A binder that covers a helical surface of mixed charged and nonpolar side chains has to fit the nonpolar ones while replacing the water it strips from the polar ones. Here that surface belongs to an archaeal HTH hxlR-type domain-containing protein, and the binder is a nanobody. All structures and outcomes described here are model predictions, not experimental results.

Target sequence: MTKEQSEECHLLHSAWNDLTKVWTLPVIHALSLKQPARFNELKRRIQNISATSLAERLNELDQRKVVERKVYPETPPRVEYALTKKGMELSEILGGLADWVMKWDKPSNNTPRANDEKVRAAVRSK

Starting nanobody: QVQLVESGGGLVQAGGSLRLSCAASGRTDFILIMGWFRQAPGKEREFVAAISLLGRRIYYADSVKGRFTISRDNAKNTVYLQMNSLKPEDTAVYYCAAGGDVFYMRPEGSYNYWGQGTQVTVSS

Predicted starting complex, target first:
């Protein structure tokens, strides 16, 4: 393995470890739904996430430049979160996961698809 | 915060073509999906087409596949719907929509912002 290949392997492994932590993908998705967002807005969008877990995930994503935290000098200070350009690109890639799920796991409601009508005994009425 | 303005609707003969445009303005930096819905008289509004920010994920309703093409120009914050081989059944008010839910691009609930609609009428 070349020095460059070894460095790329470590970089990918680090990103993988961070991105697979519990709540990381739900936080990215919840933020994408409507931006910018305040902390409590995000918490409400993610069922059962604790405030501690949300804070940790947002800090980790900010460190990786996936999320940015903006502090506005108001009284009290207003804090908002948004996806960076890097984060928005990552969100589109994660949308491909939804495509994969729908391709393989889409539930049937016992109505045949058009291309499956030909032989279904349970579907003799079209 | 986000305004969507449709244009390009009108009257066209069956078999003809029409191109709809939807320009987004305001806080457009956070829009991840844009799409088109339509509502014919006496019917519920239905999904037509959607496109993601990078253009890699594109969906069409089965009734328009092969005839309609969605595209976007991110420099202009504009989405287009090229409608070819139009049928009388395509007659409807067409609505532009924008949102952020990259996981669920077909449901109306995935879209936070809506245009006022543009009428498309296809005559026999």
């Amino acid at each position: 393995m070349t020095k460059e290949q070894s460095e790329e392997c470590h970089l990918l492994h680090s990103a993988w470890n961070d991105l697979t932590k519990v709540w990381t993908l739900p936080v990215i998705h919840a933020l994408s739904l409507k931006q910018p967002a305040r902390f409590n807005e995000l918490k409400r969008r993610i069922q059962n996430i604790s405030a501690t877990s949300l804070a940790e995930r947002l800090n980790e994503l900010d460190q990786r430049k996936v999320v940015e935290r903006k502090v506005y000098p108001e009284t009290p200070p207003r804090v908002e979160y948004a996806l960076t350009k890097k984060g928005m690109e990552l969100s589109e890639i994660l949308g491909g996961l939804a495509d994969w799920v729908m391709k393989w796991d889409k539930p049937s409601n016992n109505t045949p698809r058009a291309n499956d009508e030909k032989v279904r005994a349970a579907v003799r009425s079209k | 915060q986000v305004q969507l303005v449709e244009s390009g609707g009108g009257l066209v003969q069956a078999g003809g073509s029409l191109r709809l445009s939807c320009a987004a303005s305001g806080r457009t930096d956070f829009i991840l999906i844009m799409g088109w819905f339509r509502q014919a008289p006496g019917k519920e509004r239905e999904f037509v087409a959607a496109i993601s920010l990078l253009g890699r994920r594109i969906y069409y309703a089965d009734s328009v596949k092969g005839r309609f093409t969605i595209s976007r120009d991110n420099a202009k914050n504009t989405v287009y719907l090229q409608m070819n081989s139009l049928k009388p059944e395509d007659t409807a008010v067409y609505y532009c929509a924008a949102g952020g839910d990259v996981f669920y691009m077909r449901p109306e609930g995935s879209y936070n912002y809506w245009g006022q609609g543009t009428q498309v009428t296809v005559s026999s």

Numbering runs sequentially along each chain and follows no antibody scheme. Every swap is in the binder, and each variant is compared with the parent sequence, meaning the best design up to that point.

The first variant swaps Asn112 to Lys in CDR3, where the asparagine only grazes target Leu33. With this swap, predicted affinity slips. No reliable pose emerges, which so marginal a contact does not explain, and the parent stays.

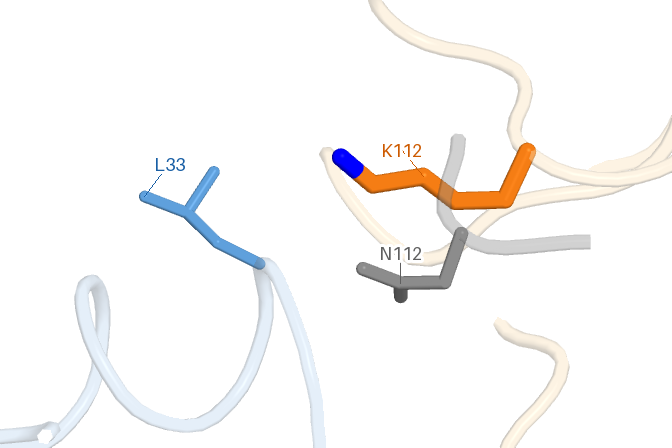
Asn112 to Lys beside target Leu33, with the old side chain gray, the new one orange and target residues blue. In every panel, a dashed line is a polar contact in that particular model; only those that persist from model to model count as bonds in the text.

Leu53 to Trp enlarges a CDR2 residue that rests on target Met88 and hydrogen-bonds through its backbone to target Glu92. Predicted affinity is similar to the parent's. The indole keeps both contacts and reaches target Lys85 and Glu89, but covering these flexible, charged side chains may be worth little. Leu53 stays.

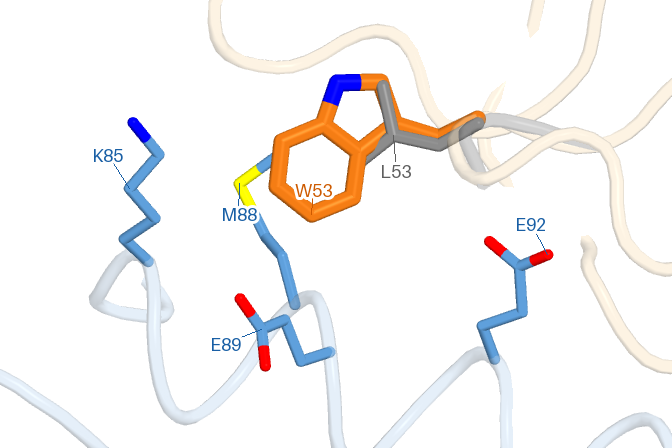
Leu53 to Trp with target Lys85, Met88, Glu89 and Glu92, the old binder laid onto the new pose.

Asp29 to Glu lengthens a CDR1 acid that just brushes target Met88. The prediction is that this makes no real difference to binding. Glutamate is equally peripheral, and the swap is not kept.

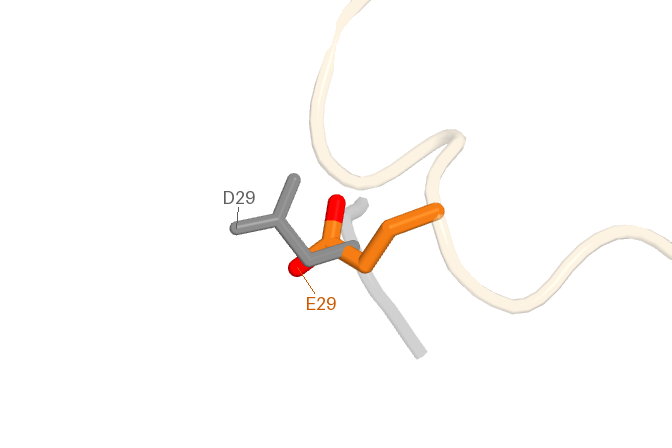
Asp29 to Glu, with no target residue close enough to be drawn.

Gly100 to Ser adds a side chain in CDR3, where the glycine backbone hydrogen-bonds to target Ser32. Modelled affinity falls, so glycine stays. Serine bonds to the backbone of target Ser32, but the pose shifts, and binder Leu32, Asp101 and Phe103 lose contacts. The loop probably lies too close to the helix to accept a side chain here.

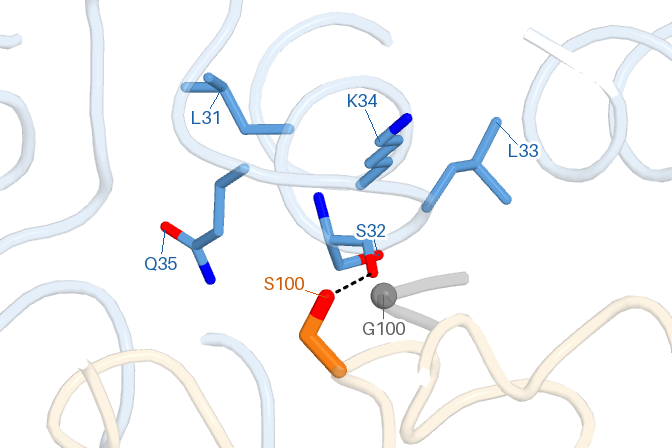
Gly100 to Ser with target Leu31, Ser32, Leu33, Lys34 and Gln35.

Val102 to Phe replaces a small CDR3 side chain that lies against target Ser91. Predicted affinity is far higher, and this variant becomes the parent sequence. The ring spans target Ile28, His29, Ser32, Ser91, Leu94 and Gly95, while neighbouring binder Phe103 trades target Leu94 and Gly95 for Leu97. The phenylalanine appears to fill a hollow between helices that valine leaves largely empty.

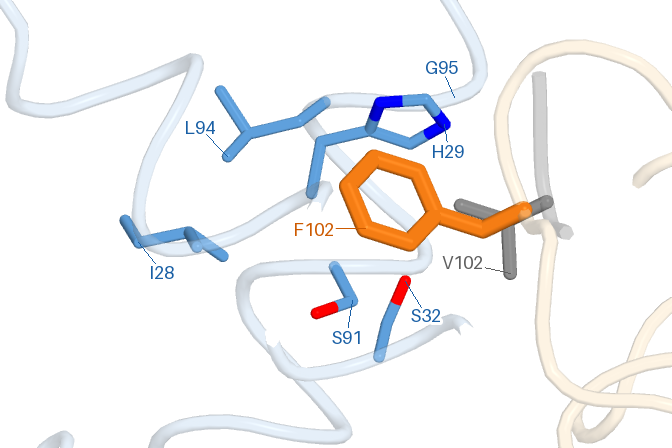
Val102 to Phe among target Ile28, His29, Ser32, Ser91, Leu94 and Gly95.

The next variant combines Leu32 to Glu, Leu54 to Phe, Gly100 to Asp and Asn112 to Thr. In the parent, Leu32 covers target Met88 and Ser91, while the others meet target Glu92, Ser32 and, faintly, Leu33, respectively. The set is predicted to impair binding severely and is dropped. No dependable pose is found. A charge against methionine and crowding at position 100 are plausible causes, though neither is isolated.

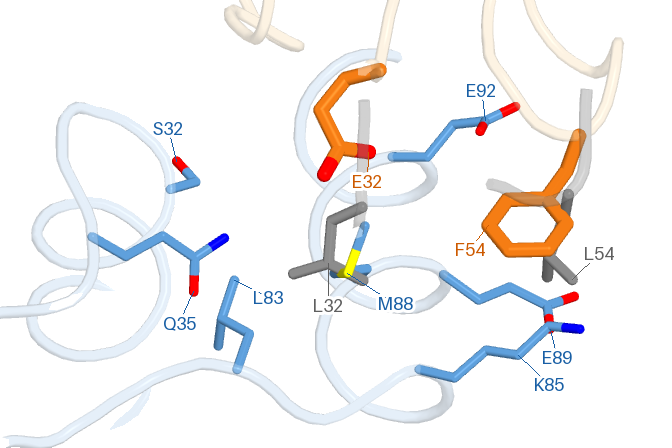
Leu54 to Phe and Leu32 to Glu, with target residues including Ser32, Met88, Glu89 and Glu92.

Leu53 to Trp returns, now alongside Phe102, with the leucine still on target Met88. Predicted affinity is preserved. Tryptophan and binder Leu54 both pick up target Glu89, but added contact at this edge again seems to bring little, and the parent is unchanged.

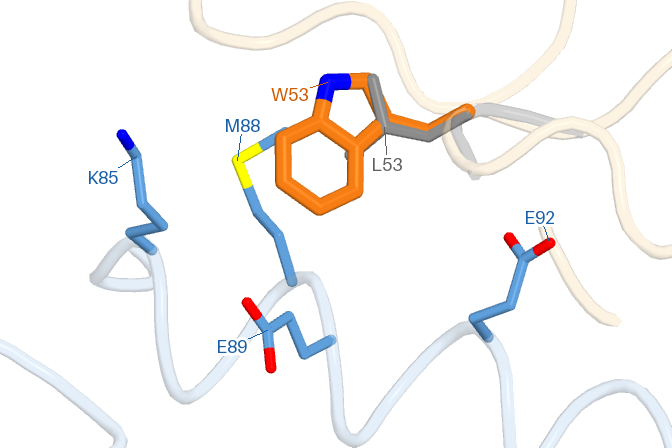
Leu53 to Trp with target Lys85, Met88, Glu89 and Glu92, the old binder overlaid on the new pose.

Phe30 to Asn, Ser52 to Asn, Arg57 to Lys and Phe102 to Leu are made together. Phe30 lies on target Gln35, Pro36 and Ala82, Ser52 bonds to target Glu92, Arg57 grips target Gly95 and Asp99, and Phe102 occupies the hollow. Expected affinity is far lower, and the variant is discarded. It has no credible pose. Leucine may underfill the hollow and lysine cannot reproduce arginine's bonding geometry, but the effects cannot be separated.

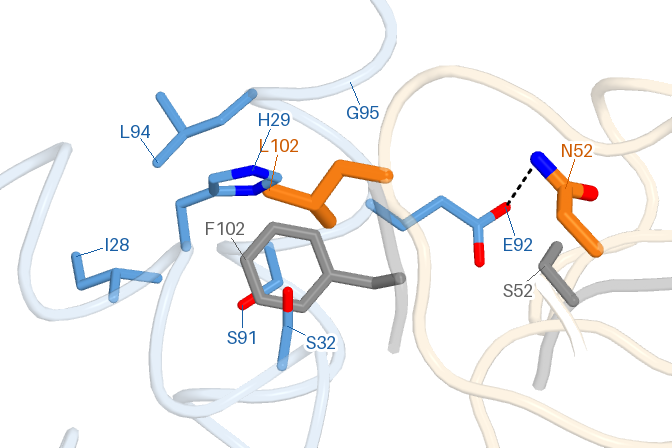
Phe102 to Leu and Ser52 to Asn, with target residues including His29, Ser91, Glu92 and Leu94.

Leu53 to Phe, Leu54 to Arg, Arg56 to Met and Tyr59 to Val rework CDR2. Leu53 touches target Met88, Leu54 and Arg56 make backbone bonds to target Glu92, and Tyr59 hydrogen-bonds to target Asp99. Together they weaken modelled binding and are not kept. The backbone bonds survive and Arg54 forms a salt bridge with target Glu89, but Val59 has no lasting contact and both CDR3 phenylalanines lose some packing. The new ion pair apparently does not offset the other changes.

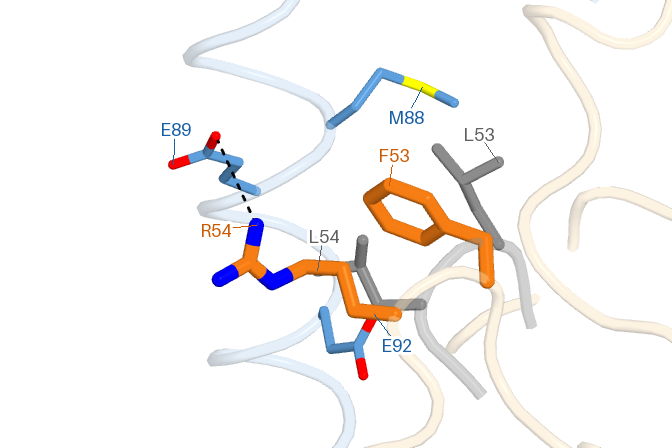
Leu54 to Arg and Leu53 to Phe with target Met88, Glu89 and Glu92.

Another variant carries Leu54 to Lys, Gly55 to Asn, Arg57 to Asn and Phe103 to Leu. Leu54 bonds to target Glu92 and Gly55 grazes it, Arg57 pairs with target Asp99, and Phe103 lies on target His29, Leu97 and Ala98. Predicted affinity drops steeply, and the parent stands. No pose is convincing. Removing the charge that pairs with target Asp99 is one possible cause.

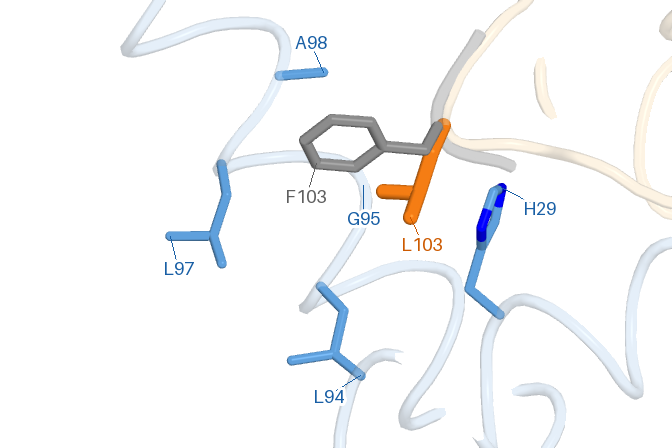
Phe103 to Leu with target His29, Leu94, Gly95, Leu97 and Ala98, the variant laid onto the earlier design's pose.

Ser52 to Asp, Leu53 to Val, Leu54 to Glu and Asp101 to Trp come next. Ser52 and Leu54 bond to target Glu92, Leu53 touches target Met88, and Asp101 bonds to target His29 beside Leu33. Computed affinity is much lower, so none is kept. The complex has no trustworthy pose. The new acids may repel target Glu92, and tryptophan may be too bulky beside target His29.

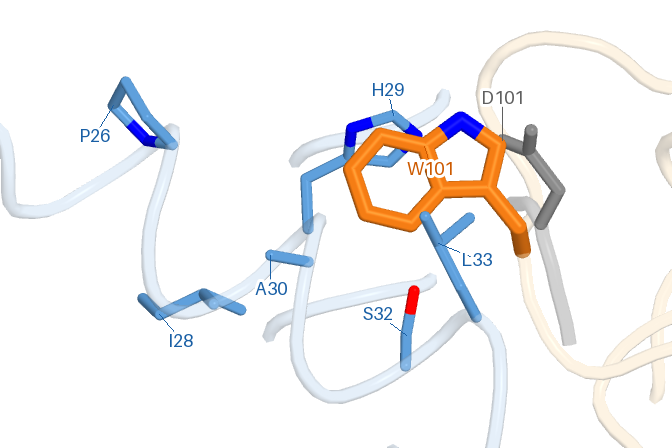
Asp101 to Trp with target residues including His29, Ser32 and Leu33, the variant laid onto the earlier design's pose.

Arg27 to Lys, Ser52 to Ala, Tyr59 to Asn and Asp101 to Gly all shorten side chains. Arg27 skims target Pro36, and the others hydrogen-bond to target Glu92, Asp99 and His29, respectively. The combination is expected to harm binding greatly and is set aside. The pose moves and those hydrogen bonds vanish, with Ala52 merely touching target Glu92. Their joint loss probably matters, though the share of each is unknown.

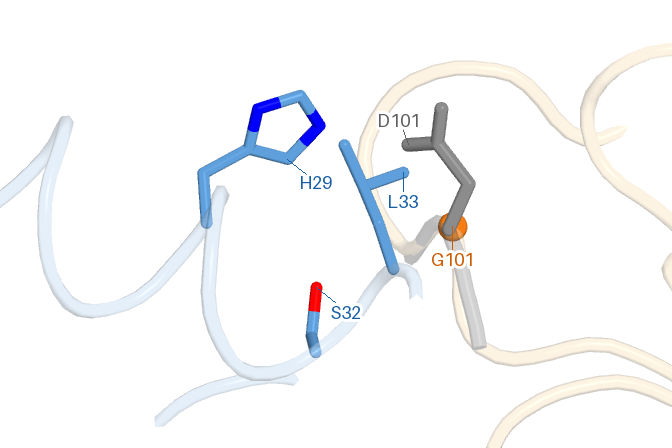
Asp101 to Gly with target His29, Ser32 and Leu33.

Leu32 to Pro alters the CDR1 residue covering target Met88 and Ser91. With this swap alone, predicted affinity falls sharply, and the parent is retained. Proline hardly reaches target Ser32, the pose shifts, and binder Phe30 leaves target Pro36. In this setting, proline seems unable to replace leucine's packing.

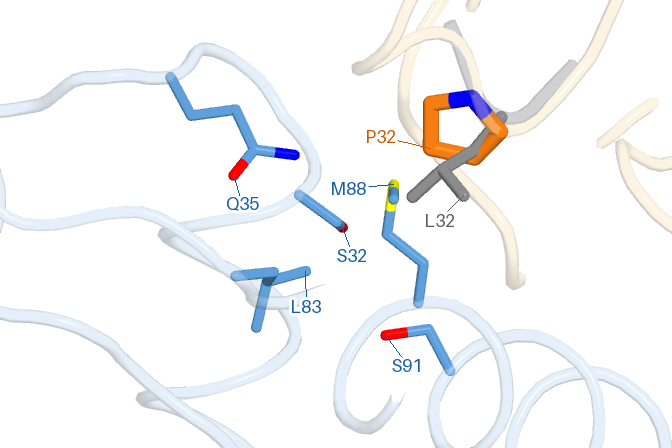
Leu32 to Pro with target Ser32, Gln35, Leu83, Met88 and Ser91.

Phe30 to Arg, Leu32 to Pro, Tyr59 to Leu and Phe103 to Leu are then combined. The old residues contact, in order, the target's Gln35 loop and Ala82, its Met88 and Ser91, its Asp99, and its His29, Leu97 and Ala98. Predicted affinity is higher, and this becomes the parent sequence. Arg30 makes a backbone bond to target Gln35 and a salt bridge to target Glu68, despite the like charge of target Lys70 nearby. Pro32 now rests on target Met88, Leu59 has no stable partner, and Leu103 keeps only target His29. Binder Asp101 and Gly109 also reach target Arg120 and Arg124. No single swap can take the credit, but proline's effect evidently depends on the surrounding sequence.

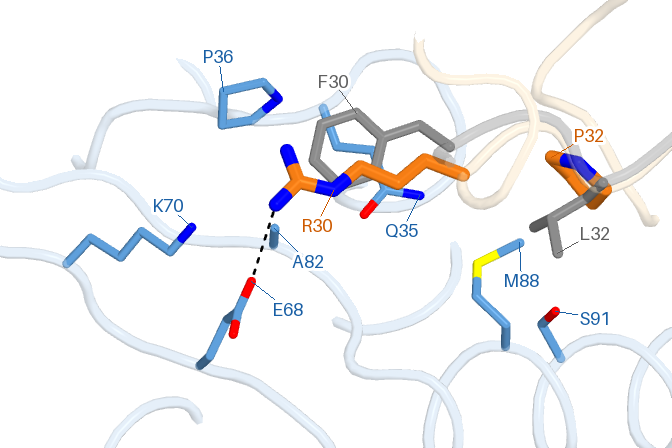
Phe30 to Arg and Leu32 to Pro with target residues including Gln35, Glu68, Lys70 and Met88, the old binder laid onto the new pose.

Arg30 to Phe, Ile31 to Val, Leu53 to Phe and Gly109 to Ser follow. Arg30 pairs with target Glu68, Ile31 grazes target Met88, Leu53 rests on it, and the Gly109 backbone bonds to target Arg124. The set is predicted to impair binding and is not adopted. Phe30 keeps the bond to target Gln35 but cannot form the salt bridge, Ser109 loses its partner, and binder Asp101 parts from target Arg120. These polar losses together may account for the decline.

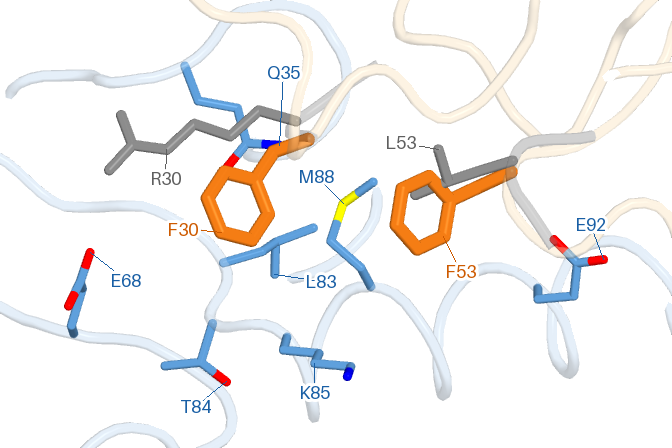
Arg30 to Phe and Leu53 to Phe, with target residues including Gln35, Glu68, Met88 and Glu92.

Leu54 to Phe, Phe102 to Leu, Leu103 to Trp and Gly109 to Asn change residues that meet, in order, target Glu89 and Glu92, the hollow, target His29 and target Arg124. Modelled affinity plunges, and the parent stays. No reliable pose remains. Moving the aromatic bulk from position 102 to 103 may spoil the fit, although the other swaps could contribute.

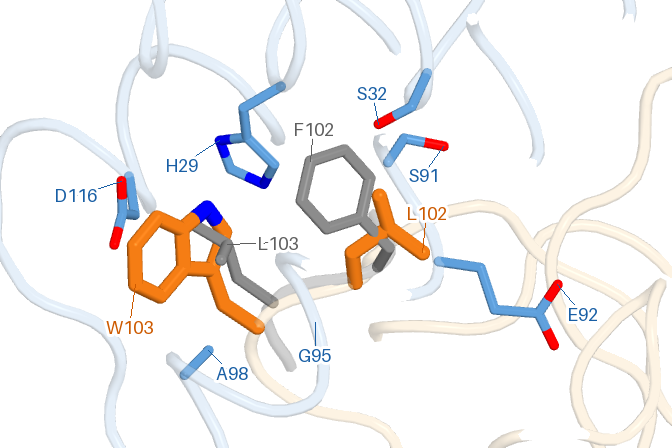
Phe102 to Leu and Leu103 to Trp, with target residues including His29, Ser91, Ala98 and Asp116.

Phe102 to Gln puts an amide in place of the ring lying on target Ile28, His29, Ser32, Ser91 and Leu94. Predicted affinity is far lower, so phenylalanine stays. Glutamine hydrogen-bonds to target Ser91 and touches target Glu92 but gives up the rest of the hollow. A hydrogen bond appears to be a poor substitute for that broad packing.

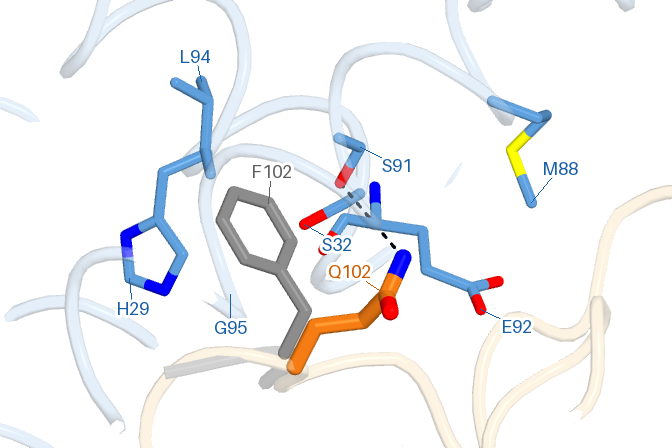
Phe102 to Gln with target residues including His29, Ser32, Ser91, Glu92 and Leu94.

Arg57 to Ser shortens the CDR2 residue that lies over target Gly95, bonds to its backbone and forms a salt bridge with target Asp99. The swap is predicted to weaken binding greatly and is not kept. Serine still hydrogen-bonds to target Asp99, but the ion pair and the hold on target Gly95 are gone. Binder Asp101 and Tyr104 also lose their links to target Arg120 and Asp116. Arginine's length and charge probably both help seat the binder.

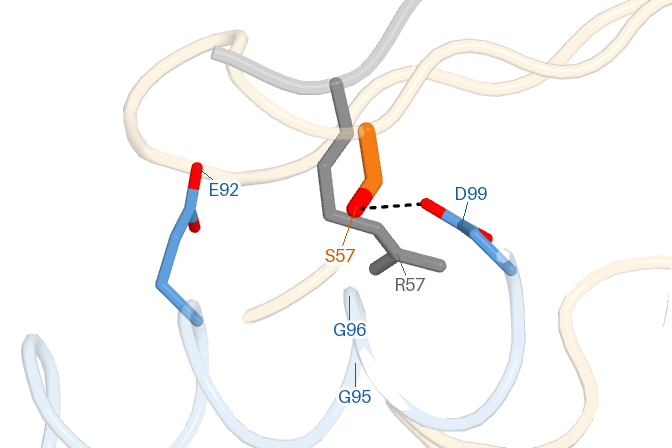
Arg57 to Ser with target Glu92, Gly95, Gly96 and Asp99.

The best design overall carries Phe30 to Arg, Leu32 to Pro, Tyr59 to Leu, Val102 to Phe and Phe103 to Leu. Its interface is confidently modelled, and its predicted affinity is far above that of the starting nanobody.

Final nanobody: QVQLVESGGGLVQAGGSLRLSCAASGRTDRIPIMGWFRQAPGKEREFVAAISLLGRRILYADSVKGRFTISRDNAKNTVYLQMNSLKPEDTAVYYCAAGGDFLYMRPEGSYNYWGQGTQVTVSS

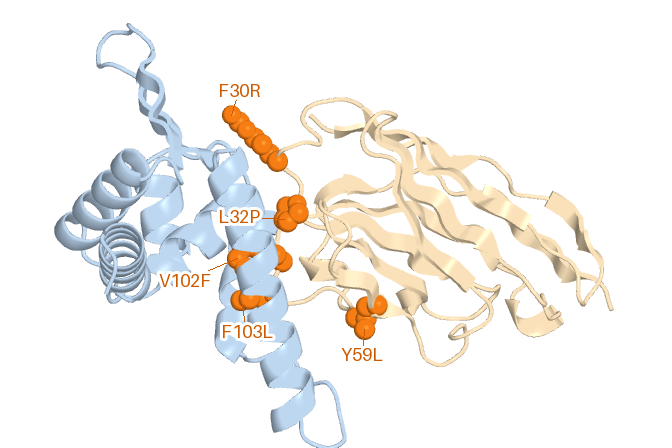
The whole final complex, with the target pale blue, the binder pale orange and side chains that differ from the start as orange spheres.

The predictions favor, above all, an aromatic ring at binder position 102, filling the hollow around target Ile28, His29 and Leu94, and a long cation at 57, reaching across target Gly95 to Asp99. Single swaps support both. They also favor glycine at 100, close against target Ser32. On evidence from combined swaps only, they favor a small hydrogen-bond donor at 52, which joins the CDR2 backbone in holding target Glu92, an acid at 101 for target His29 and Arg120, and arginine at 30 for target Glu68.

Extra bulk at binder position 53 and a longer acid at 29 bring no predicted gain, and proline at 32 is favored only with its accompanying swaps. The predictions argue against lysine at 112 and, less directly, new acids facing target Glu92, and most clearly against a small or polar side chain at 102 or a short, neutral one at 57.